Substitutions in a minibinder against an SMI1 / KNR4 family protein

Our target is an SMI1 / KNR4 family protein from Eubacteriales.

Here is the target sequence: MWNKKLQEIKKMNAIFGEEINDGATEKDIQRFLEEIGDVISEEYLHPYINVLKRVNGLEFNGFILYGIDSTLLNNEPKQPINGFIDNNRVWHENEWQRKYIFFGDSNTSWYTYDLLTNKYYELDKPSGEIVDEFDNIDLLVDKLFGDALQ

And here is the starting minibinder: MSLEERIRRRISYRIRYFREAVEEVLESGDPEAREELIEAAKKLRGPFRSKPREVVENNPELARAFEEAADALEELIEKLEQ

Predicted structure:
Amino acid sequence: MWNKKLQEIKKMNAIFGEEINDGATEKDIQRFLEEIGDVISEEYLHPYINVLKRVNGLEFNGFILYGIDSTLLNNEPKQPINGFIDNNRVWHENEWQRKYIFFGDSNTSWYTYDLLTNKYYELDKPSGEIVDEFDNIDLLVDKLFGDALQ
Amino acid sequence: MSLEERIRRRISYRIRYFREAVEEVLESGDPEAREELIEAAKKLRGPFRSKPREVVENNPELARAFEEAADALEELIEKLEQ
């Protein structure tokens, strides 16, 4: 489970005098859903919201898990956040990418949900070829954190 | 992968990040980005100099890696402050 990997990242950051972000508050999540609800149906975001409640965005060794965009937050995050909304807007500038919801990326991969197949995928950057497949967001996040720790 | 190997990779990643960022800032000439990068580098230099005792005790190679990284950050700060 990715909770153990998150604690390892937290310990590593602490060695360097750094903290990880807190989980998003219910108010932060409400603002997020209000902002995104016209673009992405809330039903597809429920699993991601559970992740956000534990950690609101994370970057480690170039592996990025998106969080609630900082403009929607009441408080300054402990670590800069790569915004979910902003990044999906950027990726969706390419038409073939619009079928995906993007939860994170690295130099070599996108970490996504495919709206047409209802599966989570790690995609190769830039080809979009499927590198790995997951049944739920927890497995996707576990892979992202595992890659970051390798 | 051992904890030591993860620490070494993290050190290497952070130094590479700063080197690339410094080159971009010097090329662009953006004064706000320059000041932000100086502040970030100084903030990281402290932990690299002090190095956690439990991490480097009995590991002189790792202690040297932290010192070399701190030296590298200092050189980058000097480049930015010119």
């Amino acid at each position: 489970m990715w909770n153990k990997k998150l604690q390892e990242i937290k310990k590593m950051n602490a060695i360097f005098g750094e903290e990880i972000n807190d989980g998003a508050t219910e108010k932060d999540i409400q603002r997020f859903l209000e902002e995104i609800g016209d673009v992405i149906s809330e039903e597809y975001l429920h699993p991601y919201i559970n992740v956000l409640k534990r950690v609101n965005g994370l970057e480690f060794n170039g592996f990025i898990l998106y969080g609630i965009d900082s403009t929607l937050l009441n408080n300054e995050p402990k670590q800069p956040i790569n915004g979910f909304i902003d990044n999906n807007r950027v990726w969706h500038e390419n038409e073939w990418q619009r079928k995906y919801i993007f939860f994170g990326d690295s130099n070599t991969s996108w970490y996504t949900y495919d709206l047409l197949t209802n599966k989570y995928y790690e995609l190769d950057k830039p080809s979009g070829e499927i590198v790995d497949e997951f049944d739920n967001i927890d497995l996707l996040v576990d892979k992202l954190f595992g890659d970051a720790l390798q | 992968m051992s904890l030591e190997e993860r620490i070494r990779r993290r050190i290497s990643y952070r130094i590479r990040y700063f080197r690339e960022a410094v080159e971009e800032v010097l090329e662009s000439g953006d004064p706000e980005a320059r000041e932000e990068l100086i502040e970030a580098a100084k903030k990281l230099r402290g932990p690299f100099r002090s190095k956690p005792r439990e991490v480097v005790e009995n590991n002189p190679e790792l202690a040297r890696a932290f010192e070399e990284a701190a030296d590298a950050l200092e050189e980058l700060i000097e480049k930015l402050e010119q």

Every structure and outcome that follows is a computed prediction, plausible but unverified by experiment.

We begin with F48M/F66L. Bottom line: poorer predicted binding. The binder's F48, in helix 2, rests against target F16, while its F66, in helix 3, grazes target I15 and F16. With both rings replaced, the binder cannot be placed reliably on the target. Neither substitution can be blamed alone, and the starting design remains the running best.

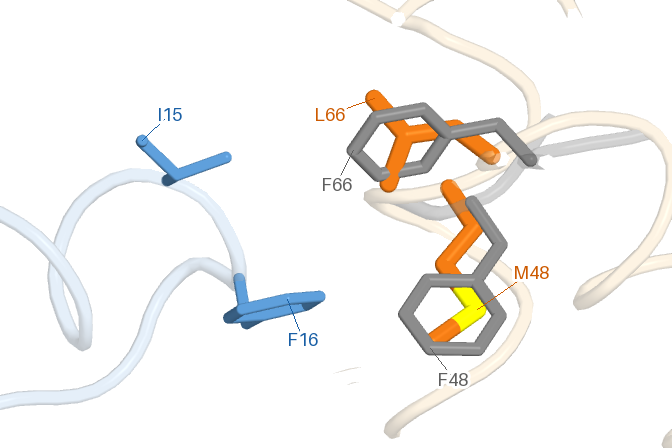
F48M/F66L beside target I15 and F16, with old side chains in gray, new ones in orange and target residues in blue. In every panel, a dashed line is a polar contact in that particular model; some don't hold up in repeat predictions, and the text doesn't count them.

The R10M variant is predicted to be a far weaker binder than the running best. In binder helix 1, R10 lies against target F16 and F60, forms a salt bridge with E18 and hydrogen-bonds to N61. Methionine cannot replace those polar interactions, which may be part of why no convincing complex emerges.

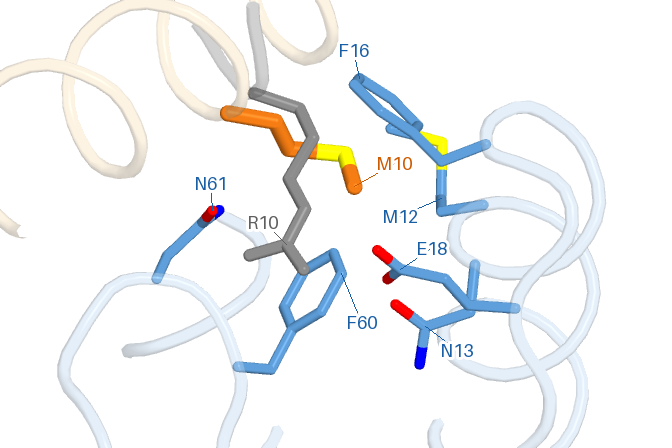
R10M among target residues including F16, E18, F60 and N61.

Next is R9K/R10L, and the computed call is far worse. The binder's R9 leans on target Q150 and hydrogen-bonds to its backbone. Lysine keeps the charge there, but leucine puts a branched, nonpolar group at position 10, and the binding position becomes uncertain. We keep the starting design.

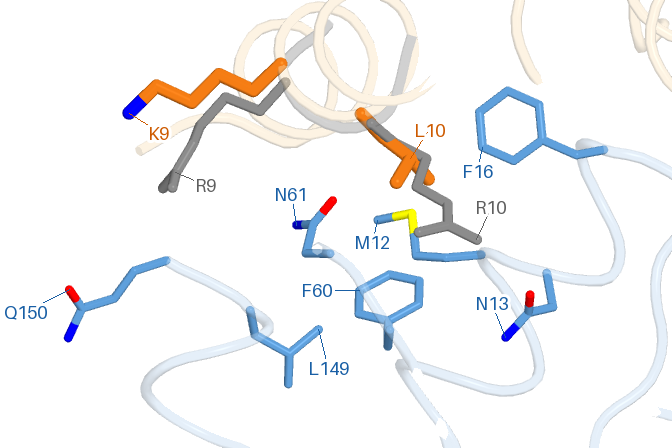
R9K/R10L near target F16, F60, N61 and Q150.

The short version for L3E/R6M: likely no change. In helix 1, binder L3 only brushes target M12, whereas E3 settles against it and forms a salt bridge with target K11. Meanwhile, replacing binder R6 sacrifices a salt bridge to target E8 and a hydrogen bond to the backbone of L149. Gain and loss may cancel, and neither substitution is kept.

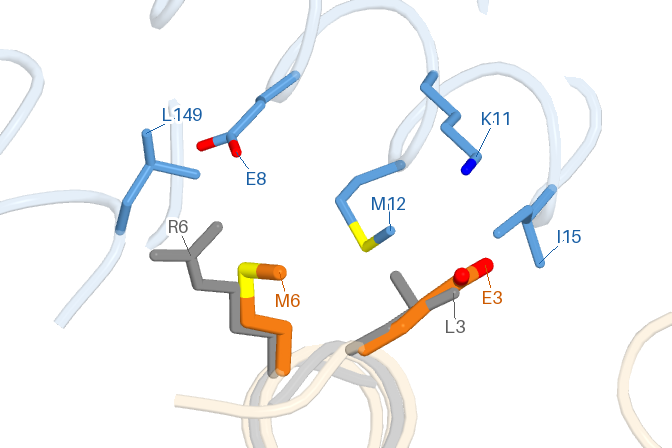
L3E/R6M with target E8, K11, M12 and L149.

As a variant of the running best, R10L/F48A is expected to bind far more weakly. It removes the polar contacts of binder R10 and the ring of F48, both neighbors of target F16. No dependable arrangement is found, as in the earlier variant containing R10L.

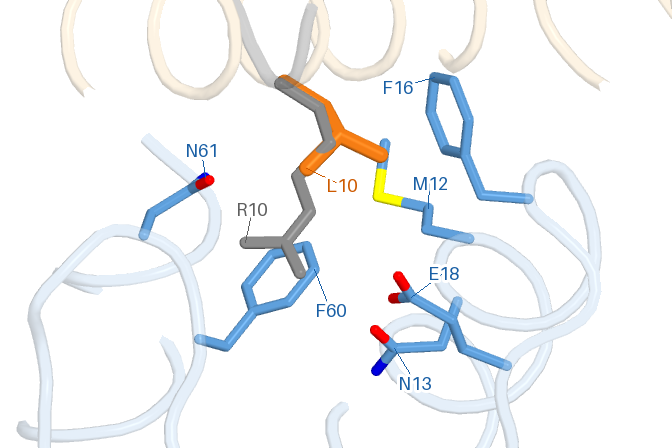
The R10L substitution beside target F16, E18, F60 and N61.

Bottom line on R9K/R10A: improved predicted binding, and a new running best. Binder K9 preserves the contacts with target Q150. A10 still meets target F16 but gives up E18, F60 and N61. A helical turn away, binder R14 now reaches target F16 and hydrogen-bonds to N13 and N61. Only alanine versus leucine separates this variant from R9K/R10L, so position 10 accounts for that difference. Perhaps a small side chain lets R14 move in, while leucine and methionine keep the bulk without arginine's polar bonds.

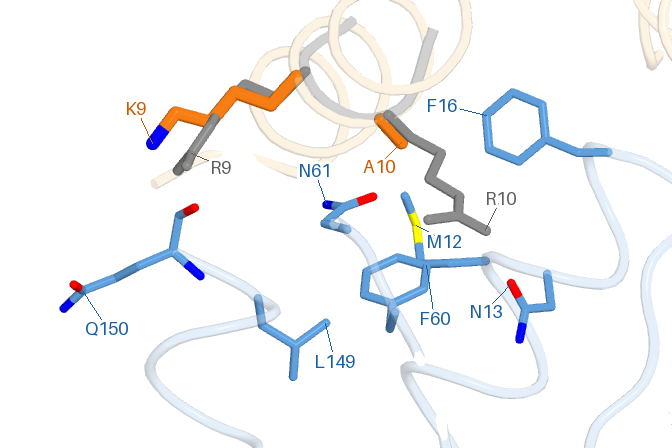
R9K/R10A with target N13, F16, N61 and Q150.

The Y17M variant is modelled as a weaker binder than the running best, so the tyrosine stays. Neither side chain at this helix 1 position makes a lasting contact with the target, which leaves the loss unexplained.

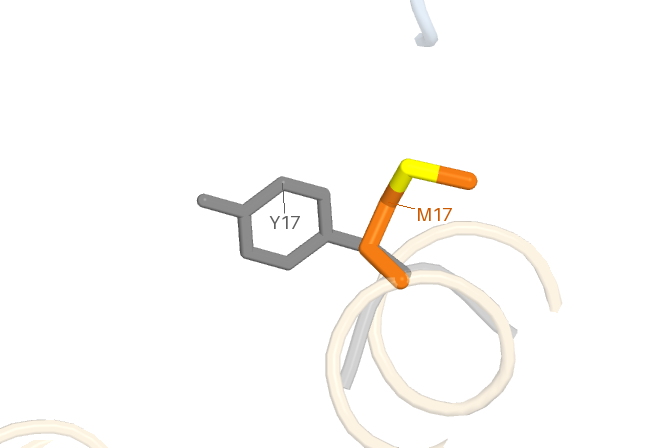
Y17M, with no target residue near enough to be drawn.

For A10S/Y13K, the predicted call is far worse. Binder A10 sits against target F16, and Y13 covers the target loop at N61 and G62. The variant has no reliable docking position. A hydroxyl beside F16 may be unwelcome, or lysine may be a poor stand-in for a flat ring; we cannot separate the two.

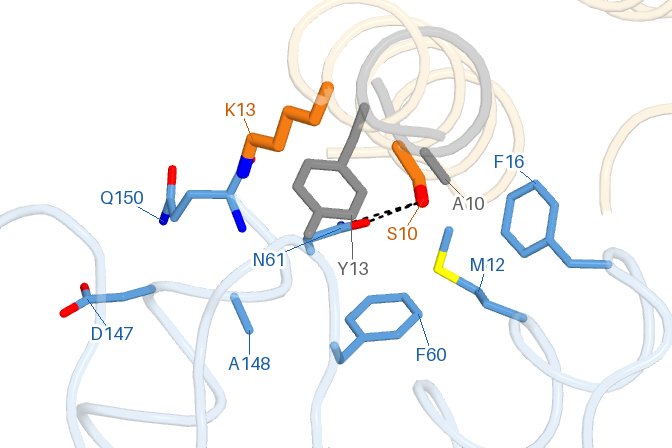
A10S/Y13K near target F16, F60, N61 and Q150.

The short version for R6F/I11Y: likely much worse binding. Phenylalanine cannot reproduce the bonds from binder R6 to target E8 and the L149 backbone. Tyrosine, larger and more polar than binder I11, may crowd its neighbor, target F16. With no trustworthy complex to inspect, that remains an inference.

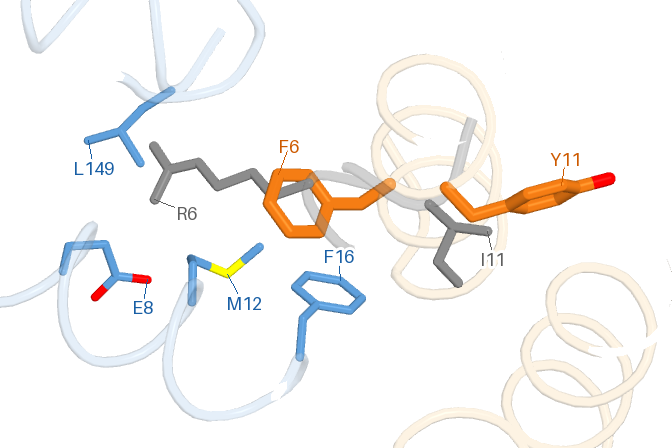
R6F/I11Y laid onto the earlier design's pose, with target E8, M12, F16 and L149.

As a variant of the running best, M1L/I11Y is predicted to be a far weaker binder. Beforehand, binder M1 touches target Q150 and I11 touches target F16; afterward, the placement is uncertain. I11Y now appears in two large losses, which makes it a suspect, although neither isolates it.

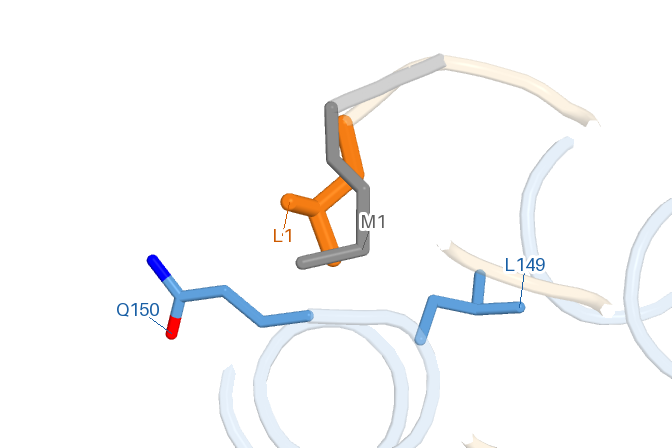
The M1L substitution beside target L149 and Q150.

Bottom line on M1F/F48M: improved computed binding, and both substitutions carry forward. At the binder's N-terminus, F1 lies against target Q150 as methionine did, and M48 takes over the contact with target F16. The partners are unchanged, so a better fit is only a guess, and neither substitution gets sole credit. F48M is evidently acceptable here, hinting that F66L contributed to the earlier loss.

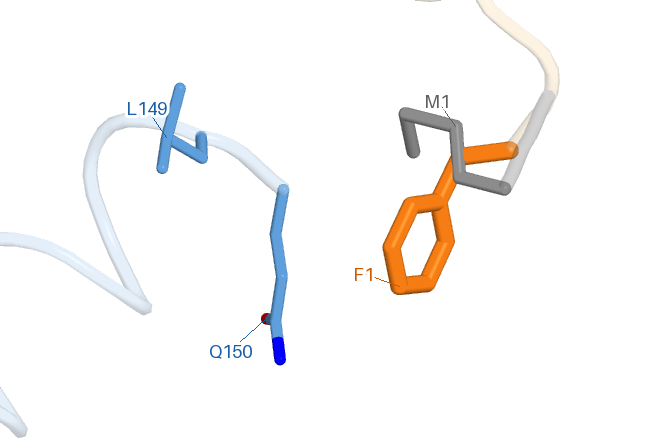
The M1F substitution beside target L149 and Q150.

The F1I variant is predicted to be a stronger binder than the running best, and takes its place. Binder I1 still rests on target Q150, while K9 loses its hydrogen bond to that residue's backbone. The bond therefore seems dispensable. A compact, branched side chain may suit this end of the target, though the contacts alone do not explain the gain.

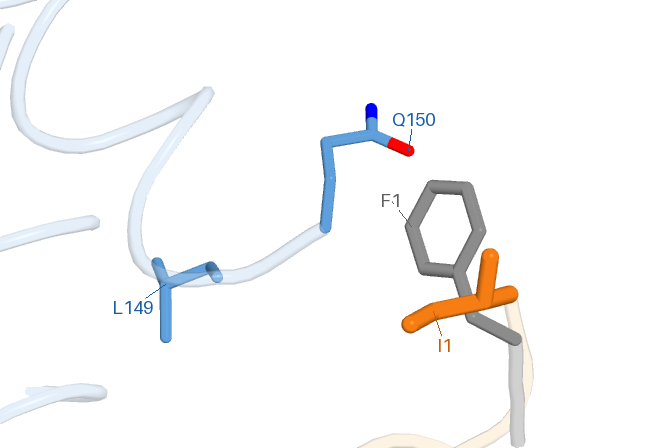
F1I next to target L149 and Q150.

Now L3E by itself, where the computed call is no real difference. Binder E3 exchanges a glancing contact with target M12 for a salt bridge to K11. Surface salt bridges often gain little over interactions with water, which could apply here. We keep L3.

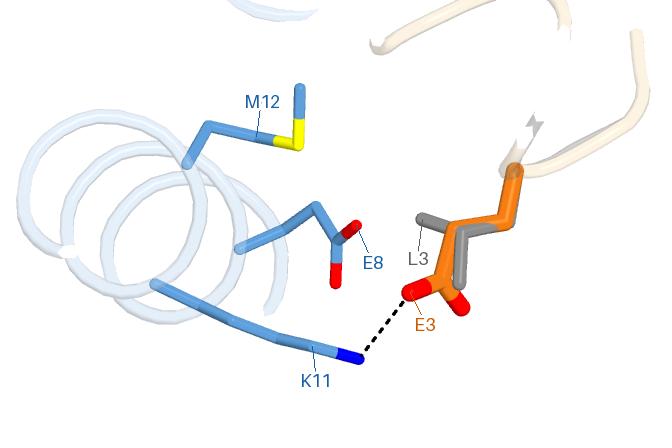
L3E with target E8, K11 and M12.

The short version for I11M/P47A: likely no change. Binder M11 in helix 1 and A47 in helix 2 both maintain contact with target F16, which seems to accept these nonpolar alternatives. Elsewhere, binder P52 slips from target I15 and binder F66 from target F16, without evident net cost. The running best stands.

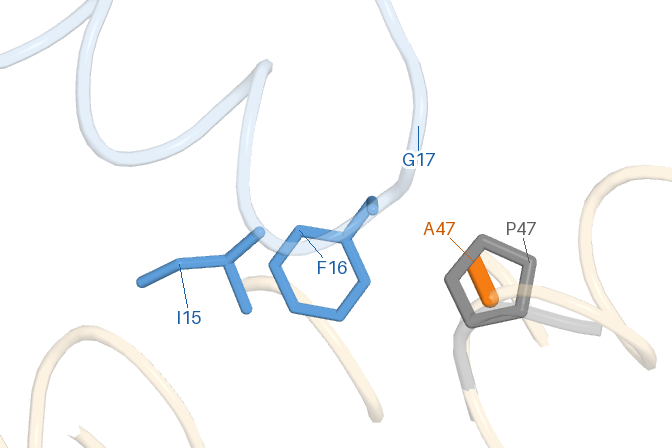
The P47A substitution near target I15, F16 and G17.

As a variant of the running best, I1L/R14K is expected to bind more weakly. Binder L1 keeps touching target Q150. K14 retains the contact with target F16 and the salt bridge to E18, but lacks arginine's hydrogen bonds to N13 and N61. Binder K9 regains its bond to the target backbone, while R6 loses its own and P52 leaves target I15. Losing arginine's broad hydrogen-bonding group is a plausible cause, but I1L may contribute.

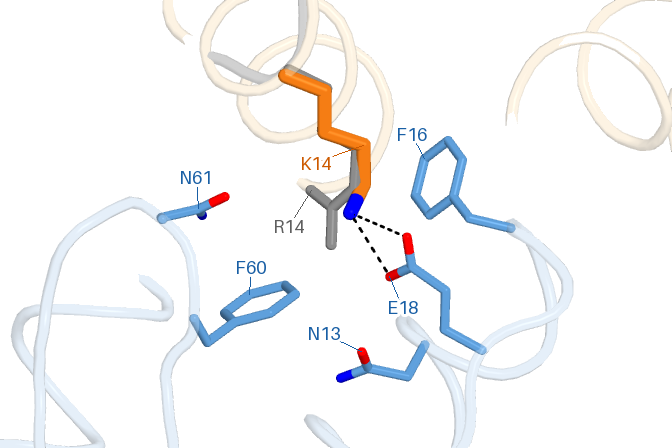
The R14K substitution among target N13, F16, E18 and N61.

Bottom line on P47A alone: predicted binding is essentially unaffected. Alanine meets target F16 just as the binder's proline does, suggesting that this contact does not need the ring. With nothing gained, P47 stays.

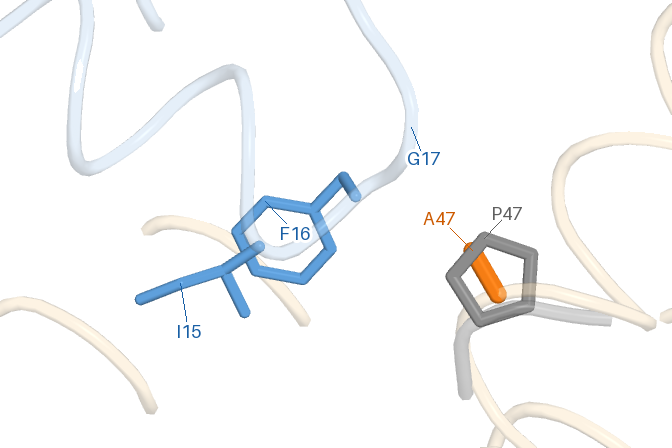
P47A beside target I15, F16 and G17.

The R6D/R14K variant is modelled as a far weaker binder than the running best, with no credible bound arrangement. Binder R6 lies along target M12 and L149, bonds to the L149 backbone and pairs with E8. Aspartate is much shorter and could repel E8, while lysine at binder position 14 probably again forfeits the bonds to target N13 and N61. Both may play a part.

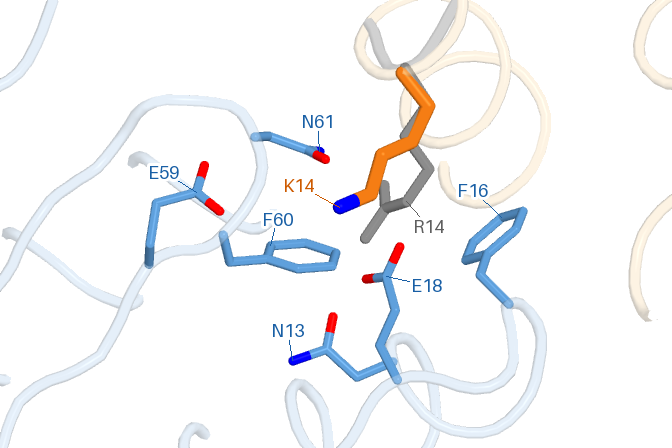
The R14K substitution laid onto the earlier design's pose, with target N13, F16, E18 and N61.

The best design overall, then, carries M1I/R9K/R10A/F48M. It is predicted to bind far better than the start, with a confidently modelled interface.

Here is its sequence: ISLEERIRKAISYRIRYFREAVEEVLESGDPEAREELIEAAKKLRGPMRSKPREVVENNPELARAFEEAADALEELIEKLEQ

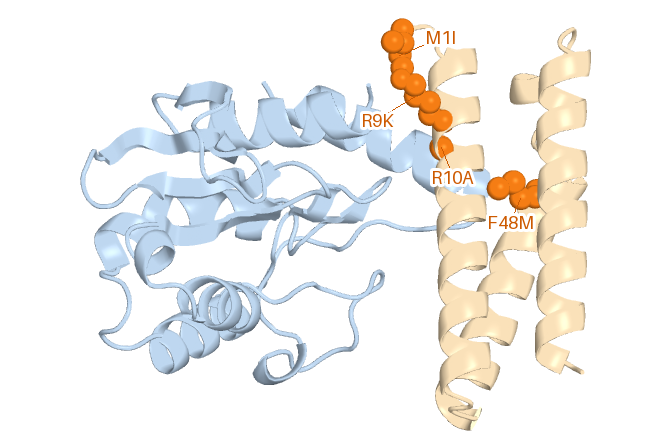
The final complex, with the target in pale blue, the binder in pale orange and the M1I/R9K/R10A/F48M side chains as orange spheres.

So what does this target want? The predictions favor a nonpolar surface around its M12, I15 and especially F16. Binder A10, I11, L44, P47, M48 and F66 surround F16, while I7, P52, V55 and F66 meet I15, and I7 also covers M12. Alanine is tolerated at binder position 47, as is methionine at 11 alongside it. At position 1, against target Q150, isoleucine is preferred to phenylalanine.

Around that patch, the predictions favor alanine at binder position 10 together with arginine at 14, which reaches target N13, E18 and N61. They also support keeping binder R6 for target E8 and L149, K9 beside target Q150, Y13 over target N61 and G62, and Y17 despite its lack of a steady contact. An added salt bridge to target K11 brings no predicted benefit.

They argue most clearly against methionine or leucine at binder position 10. Tyrosine at 11, lysine at 14, aspartate or phenylalanine at 6, leucine at 66 and the A10S/Y13K pair also look worth avoiding, though that evidence comes only from substitutions made together.